# Antibody Fv recognition of a bacterial nucleotidyltransferase domain-containing protein

Target sequence: MLEGKEARQHVVEALRQALPDLLAVYGFGSRVHGTATPDSDWDLAILVPGKVDPARLWDLAGDLADVLGSTVDLVDLRAASTVLQYQVITTGERWWRRDSRADLYETAILSEKTALDEARAGLIGDILREGRVYGR

Starting Fv (heavy chain H: and light chain L:, each numbered sequentially): VH: EVQLVESGGGLVQPGGSLRLSCAASGFTFSDYSMNWVRQAPGKGLEWVSYINSLGILTYYADSVKGRFTISRDNAKNSLYLQMNSLRAEDTAVYYCARGESFPVGFFAMDHWGQGTLVTVSS VL: DIQLTQSPSSLSASVGDRVTITCQASQDISGPINWYQQKPGKAPKLLIYDISILQTGVPSRFSGSGSGTDFTFTISSLQPEDIATYYCQQVDLSLRWTFGGGTKVEIK

This is the structural model for those sequences.
Amino acid sequence: MLEGKEARQHVVEALRQALPDLLAVYGFGSRVHGTATPDSDWDLAILVPGKVDPARLWDLAGDLADVLGSTVDLVDLRAASTVLQYQVITTGERWWRRDSRADLYETAILSEKTALDEARAGLIGDILREGRVYGR
Amino acid sequence: EVQLVESGGGLVQPGGSLRLSCAASGFTFSDYSMNWVRQAPGKGLEWVSYINSLGILTYYADSVKGRFTISRDNAKNSLYLQMNSLRAEDTAVYYCARGESFPVGFFAMDHWGQGTLVTVSS
Amino acid sequence: DIQLTQSPSSLSASVGDRVTITCQASQDISGPINWYQQKPGKAPKLLIYDISILQTGVPSRFSGSGSGTDFTFTISSLQPEDIATYYCQQVDLSLRWTFGGGTKVEIK
């Protein structure tokens, strides 16, 4: 069973081989925060210039699970919600990046999340002042 | 078929105001970020402004910041550019351009309208 | 702001010729560089995004490459319908879009 840096290296190498245009690989969740058990899922995310066919993403997750010995949840980062994107880049680890495109995408995600939080804070404030949900 | 149709261009005096519109059809407008790009007669392309799919994140070129306001109405499939304090150098064809789909994707502009001409002259 | 310098500003070539246009950034950006074609009197059309990926429906004679500050757009065999002005474009870490000055391509 692969763990730590050896597992990370195998994941990155396998994904780079399968996805020639890969821009970045991230680990997140329990395997990154030291709370994992041997049965814990591997939570992984990838960044590509386009989008990955969902069927291919599923196949890659299966191939990685065979090597890692546990279930793999493989996320196409650009296809994920803004909240999940933010979670991955702020609480996870970037295991590999091709170039500064990864940094640009992360900057954009941070900006999107900040704007979303500000918009939601304004809405919540309006609800609390009125004591009712919009549209009474 | 993706279509973007700009309108609202015309002749305006320096210091004046004008509001451009862009009507979108053939795609789910609320999934896409949007841009305005302009081209002065005989010149190259100049990016003007960006708005994200939700309409809550905007960016502006320094040459227009404080004078132009980008907005969108996703219920009406429409993009807008409010242009105030217009100057002669704002004379250009203004294009409405679609960014990448939701979630975040705004690096390229994959569909463009035919543009609307704004002339700022005395 | 990052500046993009395209070279040459114009060129003439024969049908079948290999055409190369360069786009140089004032700072190392490593991408994303996008390439657009604008035919006379028409709106721009996206050809290549993120340095080297062809947009759907774009002929394979178009290609892009590069890294750091130097990016290249190539037409492997120029066709009559490729008469246009070509623009490179990038987004920098300040989230600003910049276009190159354009390269006008003509047939001899």
């Amino acid at each position: 069973m692969l763990e730590g840096k050896e597992a990370r290296q195998h994941v990155v190498e396998a994904l780079r081989q399968a996805l020639p245009d890969l821009l970045a690989v991230y680990g997140f969740g329990s395997r990154v925060h030291g709370t994992a058990t041997p049965d814990s899922d591997w939570d992984l995310a990838i960044l590509v210039p386009g989008k990955v066919d969902p069927a291919r993403l599923w196949d890659l997750a299966g191939d990685l699970a065979d090597v890692l010995g546990s279930t793999v949840d493989l996320v196409d980062l650009r296809a994920a919600s803004t909240v999940l994107q933010y979670q991955v880049i702020t609480t996870g680890e970037r295991w590999w990046r091709r170039d500064s495109r990864a940094d640009l995408y992360e900057t954009a995600i941070l900006s999107e999340k900040t704007a979303l939080d500000e918009a939601r804070a304004g809405l919540i404030g309006d609800i609390l002042r009125e004591g009712r949900v919009y549209g009474r | 078929e993706v279509q973007l149709v700009e309108s609202g261009g015309g002749l305006v005096q320096p210091g004046g105001s004008l509001r451009l519109s862009c009507a979108a059809s053939g795609f789910t407008f609320s999934d896409y970020s949007m841009n305005w790009v302009r081209q002065a007669p005989g010149k190259g392309l100049e990016w003007v402004s960006y708005i994200n799919s939700l309409g809550i994140l905007t960016y502006y070129a320094d040459s227009v910041k404080g004078r132009f306001t980008i907005s969108r109405d996703n219920a009406k499939n429409s993009l807008y550019l409010q242009m105030n304090s217009l100057r002669a150098e704002d004379t250009a064809v203004y294009y409405c351009a679609r960014g990448e789909s939701f979630p975040v994707g705004f690096f390229a502009m994959d569909h463009w309208g035919q543009g609307t001409l704004v002339t700022v002259s005395s | 702001d990052i500046q993009l310098t395209q070279s040459p500003s114009s060129l003439s070539a024969s049908v079948g010729d290999r055409v190369t246009i360069t786009c140089q950034a004032s700072q190392d950006i490593s991408g994303p560089i996008n390439w657009y074609q604008q035919k006379p009197g028409k709106a721009p059309k996206l050809l290549i995004y993120d340095i080297s990926i062809l947009q759907t429906g774009v002929p394979s004679r178009f290609s892009g490459s590069g890294s750091g500050t130097d990016f290249t757009f190539t037409i492997s065999s120029l066709q009559p319908e490729d008469i246009a002005t070509y623009y490179c474009q990038q987004v920098d870490l300040s989230l600003r879009w910049t276009f190159g000055g354009g390269t006008k391509v003509e047939i001899k």

All structures and binding effects described here were predicted by computation, not measured in a laboratory.

## Step 1: H:tyrosine 50 to proline, H:phenylalanine 102 to tyrosine, H:proline 103 to valine

These changes were predicted to weaken binding greatly, and no reliable complex emerged. In the parent (the best design so far), H:Tyr50 in CDR-H2 grazed target Glu112. In CDR-H3, H:Phe102 brushed target Lys51 and Thr82, while H:Pro103 rested on Arg78 and Ala79. Moving a proline may have disturbed either loop's backbone. The parent was kept.

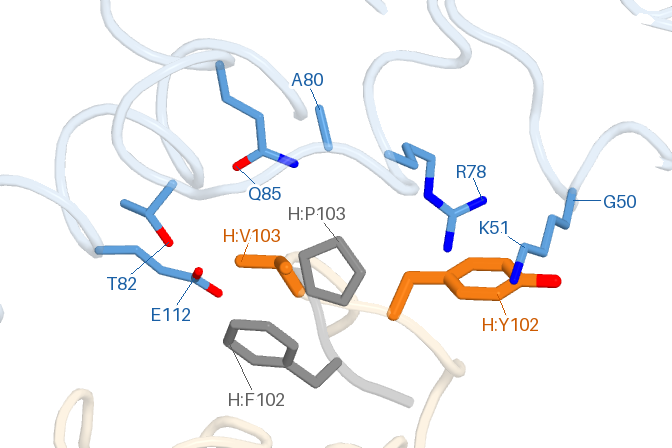
H:Pro103 to valine and H:Phe102 to tyrosine near target Lys51, Arg78 and Glu112, with old side chains gray, new ones orange and target residues blue. Dashes in these pictures mark polar contacts in a single prediction; the text follows the consensus of the predictions, so the two can differ.

## Step 2: H:tyrosine 50 to phenylalanine, L:aspartate 50 to glycine

The pair brought a large predicted loss and was discarded. Phenylalanine removed the hydroxyl of H:Tyr50, a possible partner for target Glu112, and glycine removed the CDR-L2 side chain that lay against target Pro49. Without a dependable model of the complex, neither could be singled out.

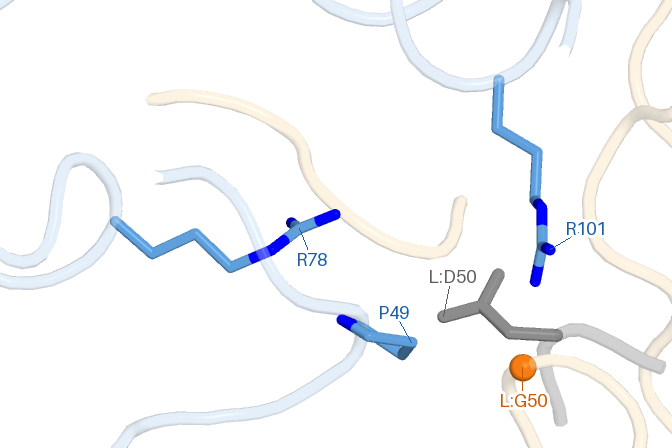
L:Asp50 to glycine, with target Pro49, Arg78 and Arg101.

## Step 3: H:tyrosine 50 to asparagine, L:aspartate 92 to proline, L:leucine 95 to arginine

This combination was predicted to be strongly deleterious, left the binding mode unresolved, and was dropped. Besides losing the ring of H:Tyr50, it altered CDR-L3 twice. Proline constrained a position that had skimmed target Leu104, and arginine put a charge where L:Leu95 had covered target Thr107 and Ala108.

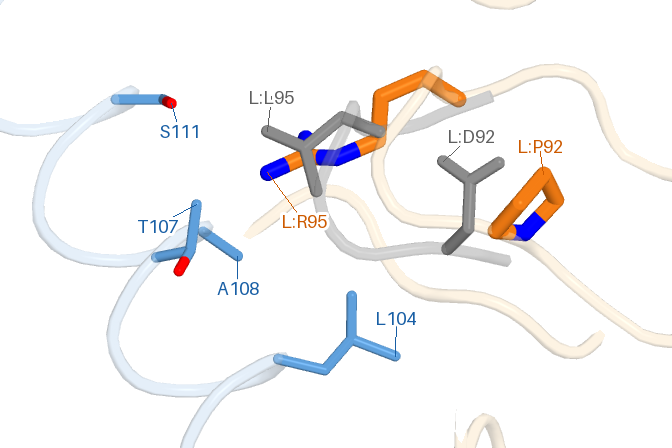
L:Leu95 to arginine and L:Asp92 to proline, with target Leu104, Thr107, Ala108 and Ser111.

## Step 4: H:isoleucine 56 to phenylalanine, H:tyrosine 59 to phenylalanine, H:phenylalanine 107 to tryptophan

The modelled interface deteriorated, and the parent stood. In CDR-H2, H:Phe56 kept isoleucine's contacts with target Ala115, Leu116 and Ala119 and also reached Glu112, but H:Asn52 stopped packing there. H:Phe59, lacking a hydroxyl, gave up the hydrogen bond to target Ser111. In CDR-H3, H:Trp107 retained target Leu104 but lost Tyr105. The added bulk apparently did not repay these losses.

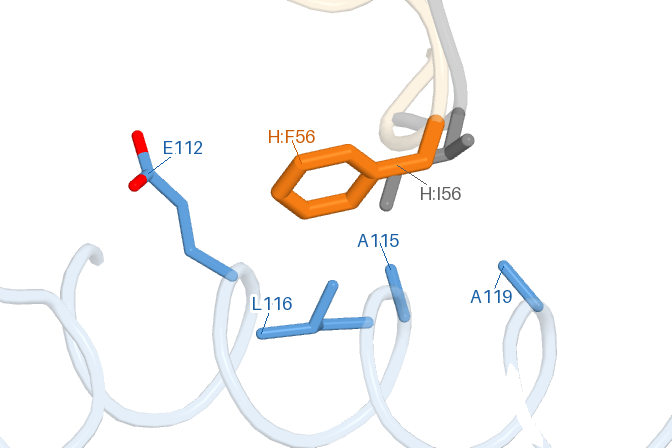
H:Ile56 to phenylalanine, with target Glu112, Ala115, Leu116 and Ala119.

## Step 5: H:asparagine 52 to tyrosine, L:isoleucine 29 to glutamine, L:glycine 31 to tyrosine

A steep predicted loss followed, with no trustworthy placement of the Fv, and the changes were rejected. H:Asn52 had hydrogen-bonded to target Glu112, a geometry the much longer tyrosine was unlikely to reproduce. In CDR-L1, the L:Ile29 backbone had bonded to target Ser100, and L:Gly31 had lain at the edge of Arg101, perhaps with little room for a ring.

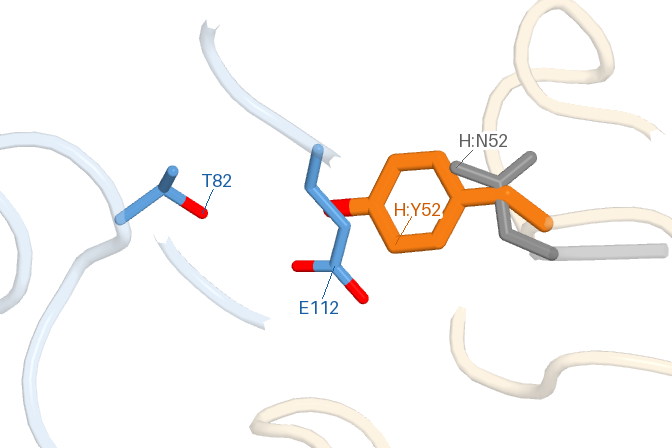
H:Asn52 to tyrosine, with target Thr82 and Glu112.

## Step 6: H:isoleucine 56 to leucine, H:leucine 57 to aspartate

These CDR-H2 changes were predicted to weaken binding severely and were set aside. The original pair had covered a target helix, H:Ile56 on Ala115, Leu116 and Ala119, and H:Leu57 on Ser111, Glu112 and Ala115. The variant gave no credible complex, though placing aspartate beside the acidic Glu112 was a plausible liability.

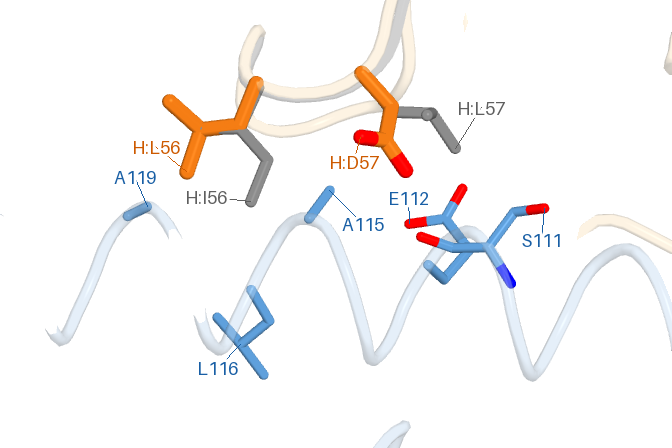
H:Ile56 to leucine and H:Leu57 to aspartate, overlaid on the parent's pose near target Ser111, Glu112, Ala115 and Leu116.

## Step 7: H:leucine 57 to tyrosine, L:leucine 95 to isoleucine

The result was a large predicted loss, so the parent remained. Tyrosine demanded more room against the helix around target Glu112, while isoleucine moved a branch closer to the backbone opposite Thr107 and Ala108. Either might have spoiled the fit, but the model was too uncertain to tell.

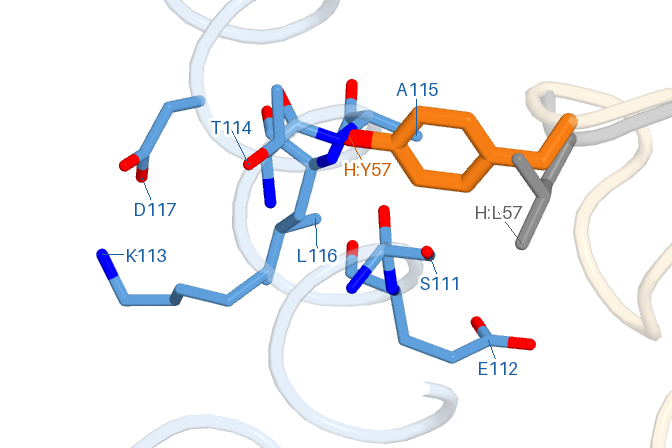
H:Leu57 to tyrosine, overlaid on the parent's pose near target Ser111, Glu112 and Ala115.

## Step 8: H:tyrosine 50 to asparagine, L:isoleucine 29 to valine, L:tyrosine 49 to serine

This set was predicted to be highly deleterious, yielded no reliable complex, and was abandoned. L:Ile29 had bonded to target Ser100 through its backbone, which valine shares, and the framework residue L:Tyr49 had made no consistent target contact. Direct contacts thus explained little, and the smaller side chains may instead have left the loops less supported.

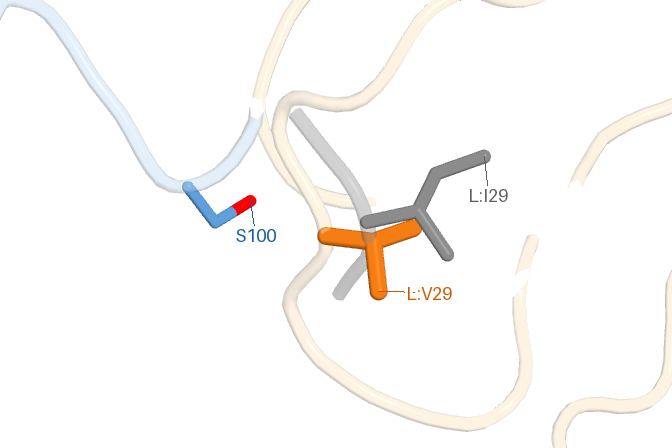
L:Ile29 to valine, with target Ser100.

## Step 9: H:proline 103 to aspartate, L:isoleucine 53 to leucine, L:leucine 93 to phenylalanine

Together these were predicted to strengthen binding, and the variant became the parent. In CDR-L2, L:Leu53 kept the contact with target Pro49 and added Asp21. In CDR-L3, L:Phe93 laid a broader surface on the same target Asp103 and Leu104. H:Val104 gained target Ala108 and L:Asp50 gained Arg101, although L:Leu95 lost Thr107.

H:Asp103, however, traded proline's contacts with target Arg78 and Ala79 for a place beside the like-charged Glu112. Better packing elsewhere may have outweighed that repulsion.

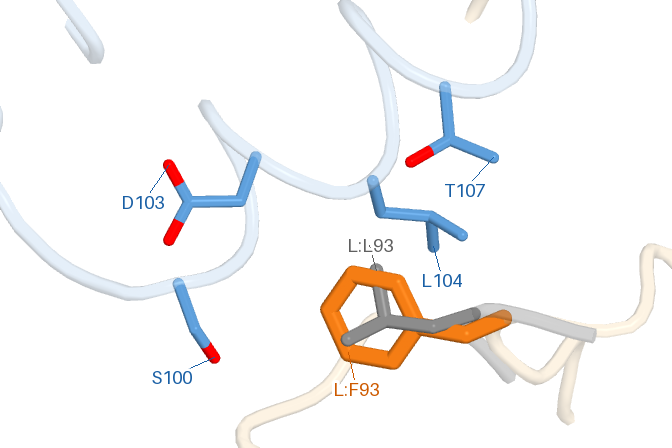
L:Leu93 to phenylalanine, with target Ser100, Asp103, Leu104 and Thr107.

## Step 10: H:serine 101 to glycine, H:valine 104 to threonine

This CDR-H3 pair produced a predicted gain and was carried forward. H:Ser101 had only brushed target Lys51, whereas the H:Gly101 backbone hydrogen-bonded to Arg78. H:Thr104 preserved valine's backbone bond to Arg78 but shed its packing on target Tyr105, Ala108 and Ile109.

H:Asp103 left target Glu112 for the oppositely charged Lys51. H:Phe106 took over from H:Phe102 against target Arg78 and formed a main-chain hydrogen bond with Pro49. A more flexible, more polar loop seemed to have settled into a better register.

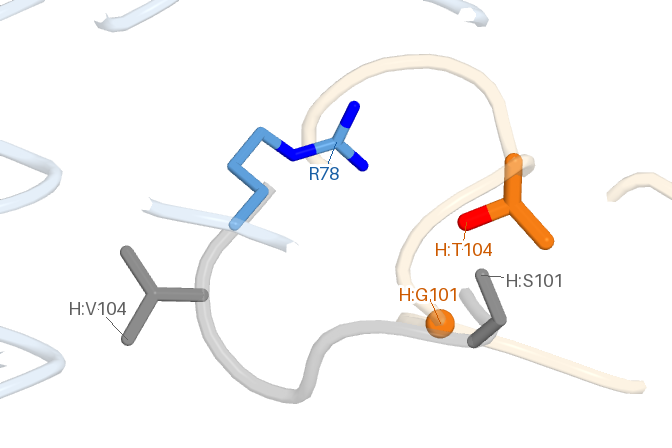
H:Val104 to threonine and H:Ser101 to glycine at target Arg78, with the old binder overlaid on the new pose.

## Step 11: L:proline 32 to isoleucine, L:aspartate 50 to glutamate, L:leucine 95 to serine

The modelled interface deteriorated sharply, and none of these was kept. L:Ile32 in CDR-L1 added target Arg101 to proline's contact with Leu104. L:Glu50 preserved aspartate's salt bridge to Arg101 but no longer packed against it, and the small L:Ser95 let go of target Ala108.

H:Phe106 also lost its bond with target Pro49, H:Phe107 lost Tyr105, and L:Ser30 lost Asp99, suggesting a disturbance across both chains.

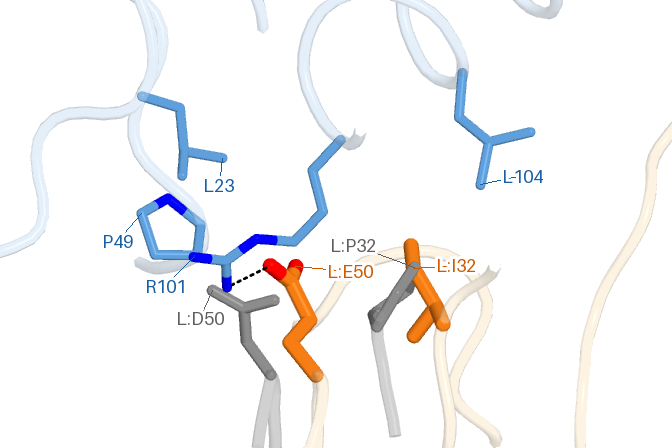
L:Asp50 to glutamate and L:Pro32 to isoleucine, with target Leu23, Pro49, Arg101 and Leu104.

## Step 12: L:serine 30 to proline, L:leucine 95 to phenylalanine

The pair was predicted to be beneficial and gave the next parent. In CDR-L1, L:Ser30 had touched target Asp99 and bonded to Ser100. L:Pro30 instead used its backbone to bond with Ser100 and the main chain of Arg101, perhaps by holding the loop in a suitable shape.

Where leucine had reached only target Ala108, L:Phe95 spanned Leu104, Thr107 and Ala108, and L:Phe93 also gained Thr107. These additions apparently outweighed the contacts lost between H:Phe106 and target Tyr105 and between L:Pro32 and target Leu104.

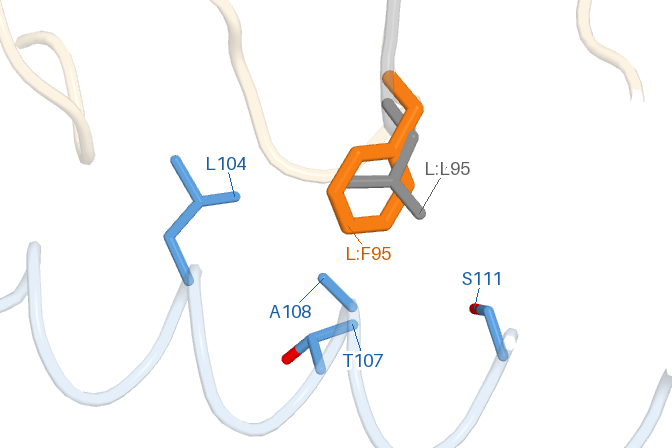
L:Leu95 to phenylalanine, with target Leu104, Thr107, Ala108 and Ser111.

## Step 13: H:threonine 104 to isoleucine, H:phenylalanine 107 to leucine

These changes were predicted to weaken binding greatly and were not adopted. H:Thr104 had by now bonded to target Arg78 through both backbone and hydroxyl. Isoleucine exchanged those bonds for packing on Arg78, Tyr105, Ala108 and Ile109, while H:Leu107 lost phenylalanine's reach to target Ala108.

H:Gly101 also released target Arg78, and H:Asp103 returned from Lys51 to Glu112. This resembled a reversal of step 10, suggesting that the polar network mattered more than extra hydrophobic contact.

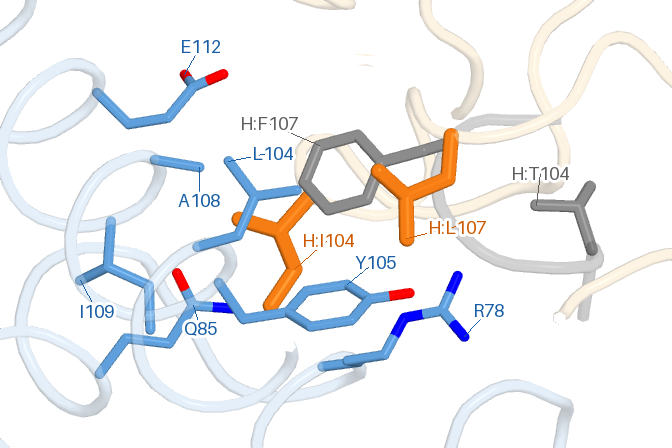
H:Thr104 to isoleucine and H:Phe107 to leucine near target Arg78, Leu104, Tyr105 and Ala108, with the old binder overlaid on the new pose.

## Step 14: L:proline 30 to threonine, L:phenylalanine 95 to arginine

A predicted loss left the parent in place. L:Thr30 only grazed target Ser100, Arg101 and Leu104, forfeiting proline's backbone bonds. L:Arg95 still touched target Ala108 but replaced the ring's packing on Leu104 and Thr107 with hydrogen bonds. Those new bonds apparently could not cover the combined cost.

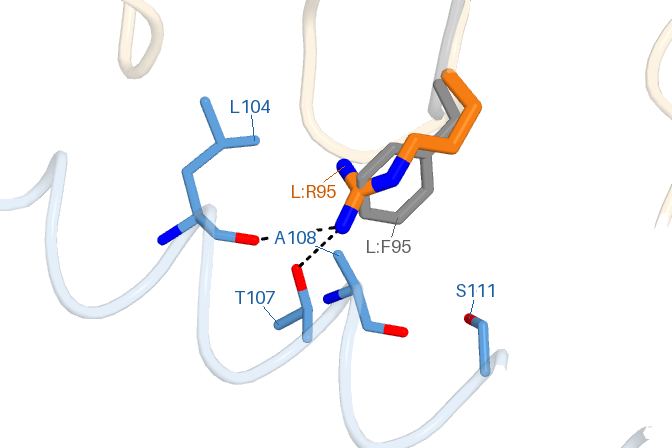
L:Phe95 to arginine, with target Leu104, Thr107, Ala108 and Ser111.

## Step 15: H:phenylalanine 107 to serine, L:aspartate 50 to leucine, L:leucine 53 to methionine

This trio was predicted to be severely deleterious and was discarded. Serine removed the ring covering target Leu104, Tyr105 and Ala108, leucine could not form the salt bridge to Arg101, and methionine replaced the residue resting on Asp21. The first two seemed the likelier causes, but no dependable complex was available to show it.

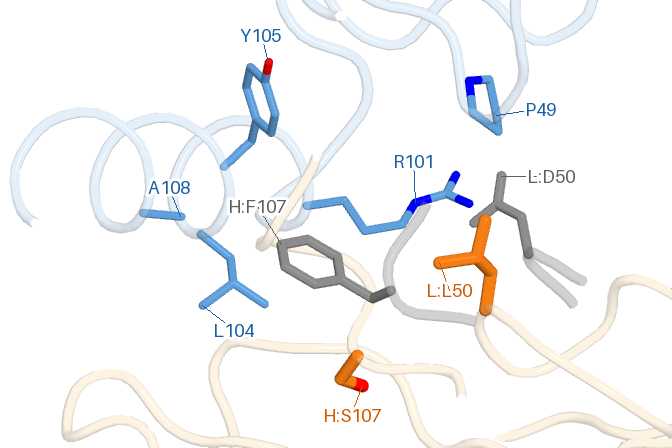
L:Asp50 to leucine and H:Phe107 to serine, with target Pro49, Arg101, Leu104, Tyr105 and Ala108.

## Step 16: H:phenylalanine 102 to tryptophan, L:phenylalanine 93 to tyrosine

The pair was predicted to be roughly neutral, and the parent was retained. H:Trp102 added target Lys51 to the existing contact with Ala79, while L:Tyr93 covered Asp103, Leu104 and Thr107 as phenylalanine had. Both sites seemed to accept a larger aromatic residue without clear benefit.

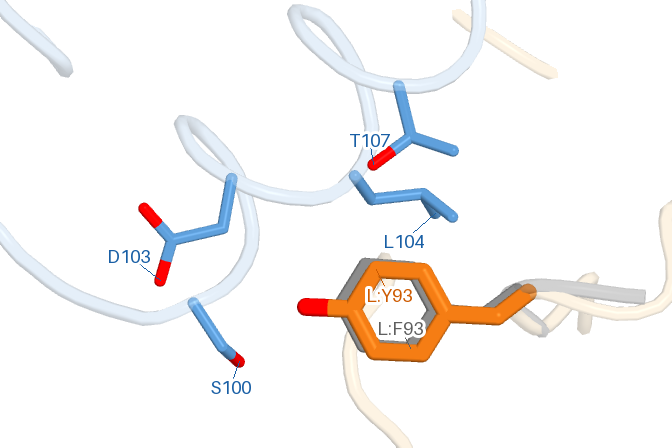
L:Phe93 to tyrosine, with target Ser100, Asp103, Leu104 and Thr107.

## The resulting design

The best design came from step 12 and combined the changes of steps 9, 10 and 12. It had a confidently modelled interface and was predicted to bind far better than the starting Fv.

Final sequence: VH: EVQLVESGGGLVQPGGSLRLSCAASGFTFSDYSMNWVRQAPGKGLEWVSYINSLGILTYYADSVKGRFTISRDNAKNSLYLQMNSLRAEDTAVYYCARGEGFDTGFFAMDHWGQGTLVTVSS VL: DIQLTQSPSSLSASVGDRVTITCQASQDIPGPINWYQQKPGKAPKLLIYDISLLQTGVPSRFSGSGSGTDFTFTISSLQPEDIATYYCQQVDFSFRWTFGGGTKVEIK

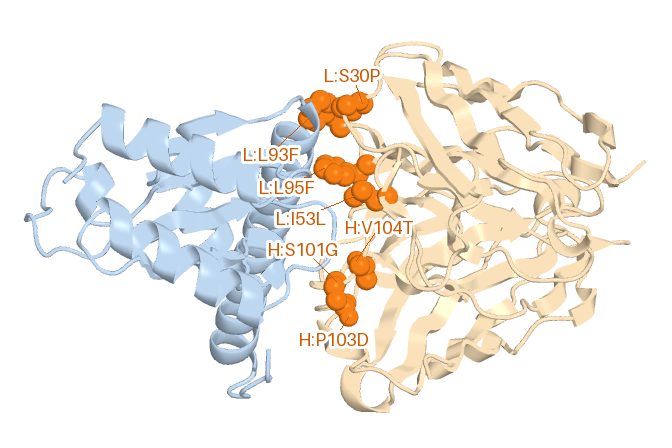
The whole final complex, with the target pale blue, the binder pale orange and side chains that differ from the start as orange spheres.

## What the target wants from a binder

Since changes were always made in groups, individual preferences remained inferences. The predictions favored aromatic cover for the target helix bearing Leu104, Tyr105, Thr107 and Ala108, supplied by H:Phe107, L:Phe93 and L:Phe95. Further along, they favored aliphatic H:Ile56 and H:Leu57 around target Ala115 and Leu116, with H:Tyr50 and H:Asn52 hydrogen-bonding to Glu112.

Target Arg78 was best served by a salt bridge from H:Glu100 and hydrogen bonds from the small H:Gly101 and polar H:Thr104. H:Phe106 packed against it and target Leu23, Pro49 and Arg101. Acidic residues suited the other basic sites, with L:Asp50 at target Arg101 and H:Asp103 near Lys51, while L:Pro30 presented its backbone to target Ser100 and Arg101.

The predictions disfavored variants that replaced H:Tyr50, H:Leu57, H:Phe107 or L:Asp50, put a polar residue at L:95, or traded the hydrogen bonds around target Arg78 for hydrophobic bulk.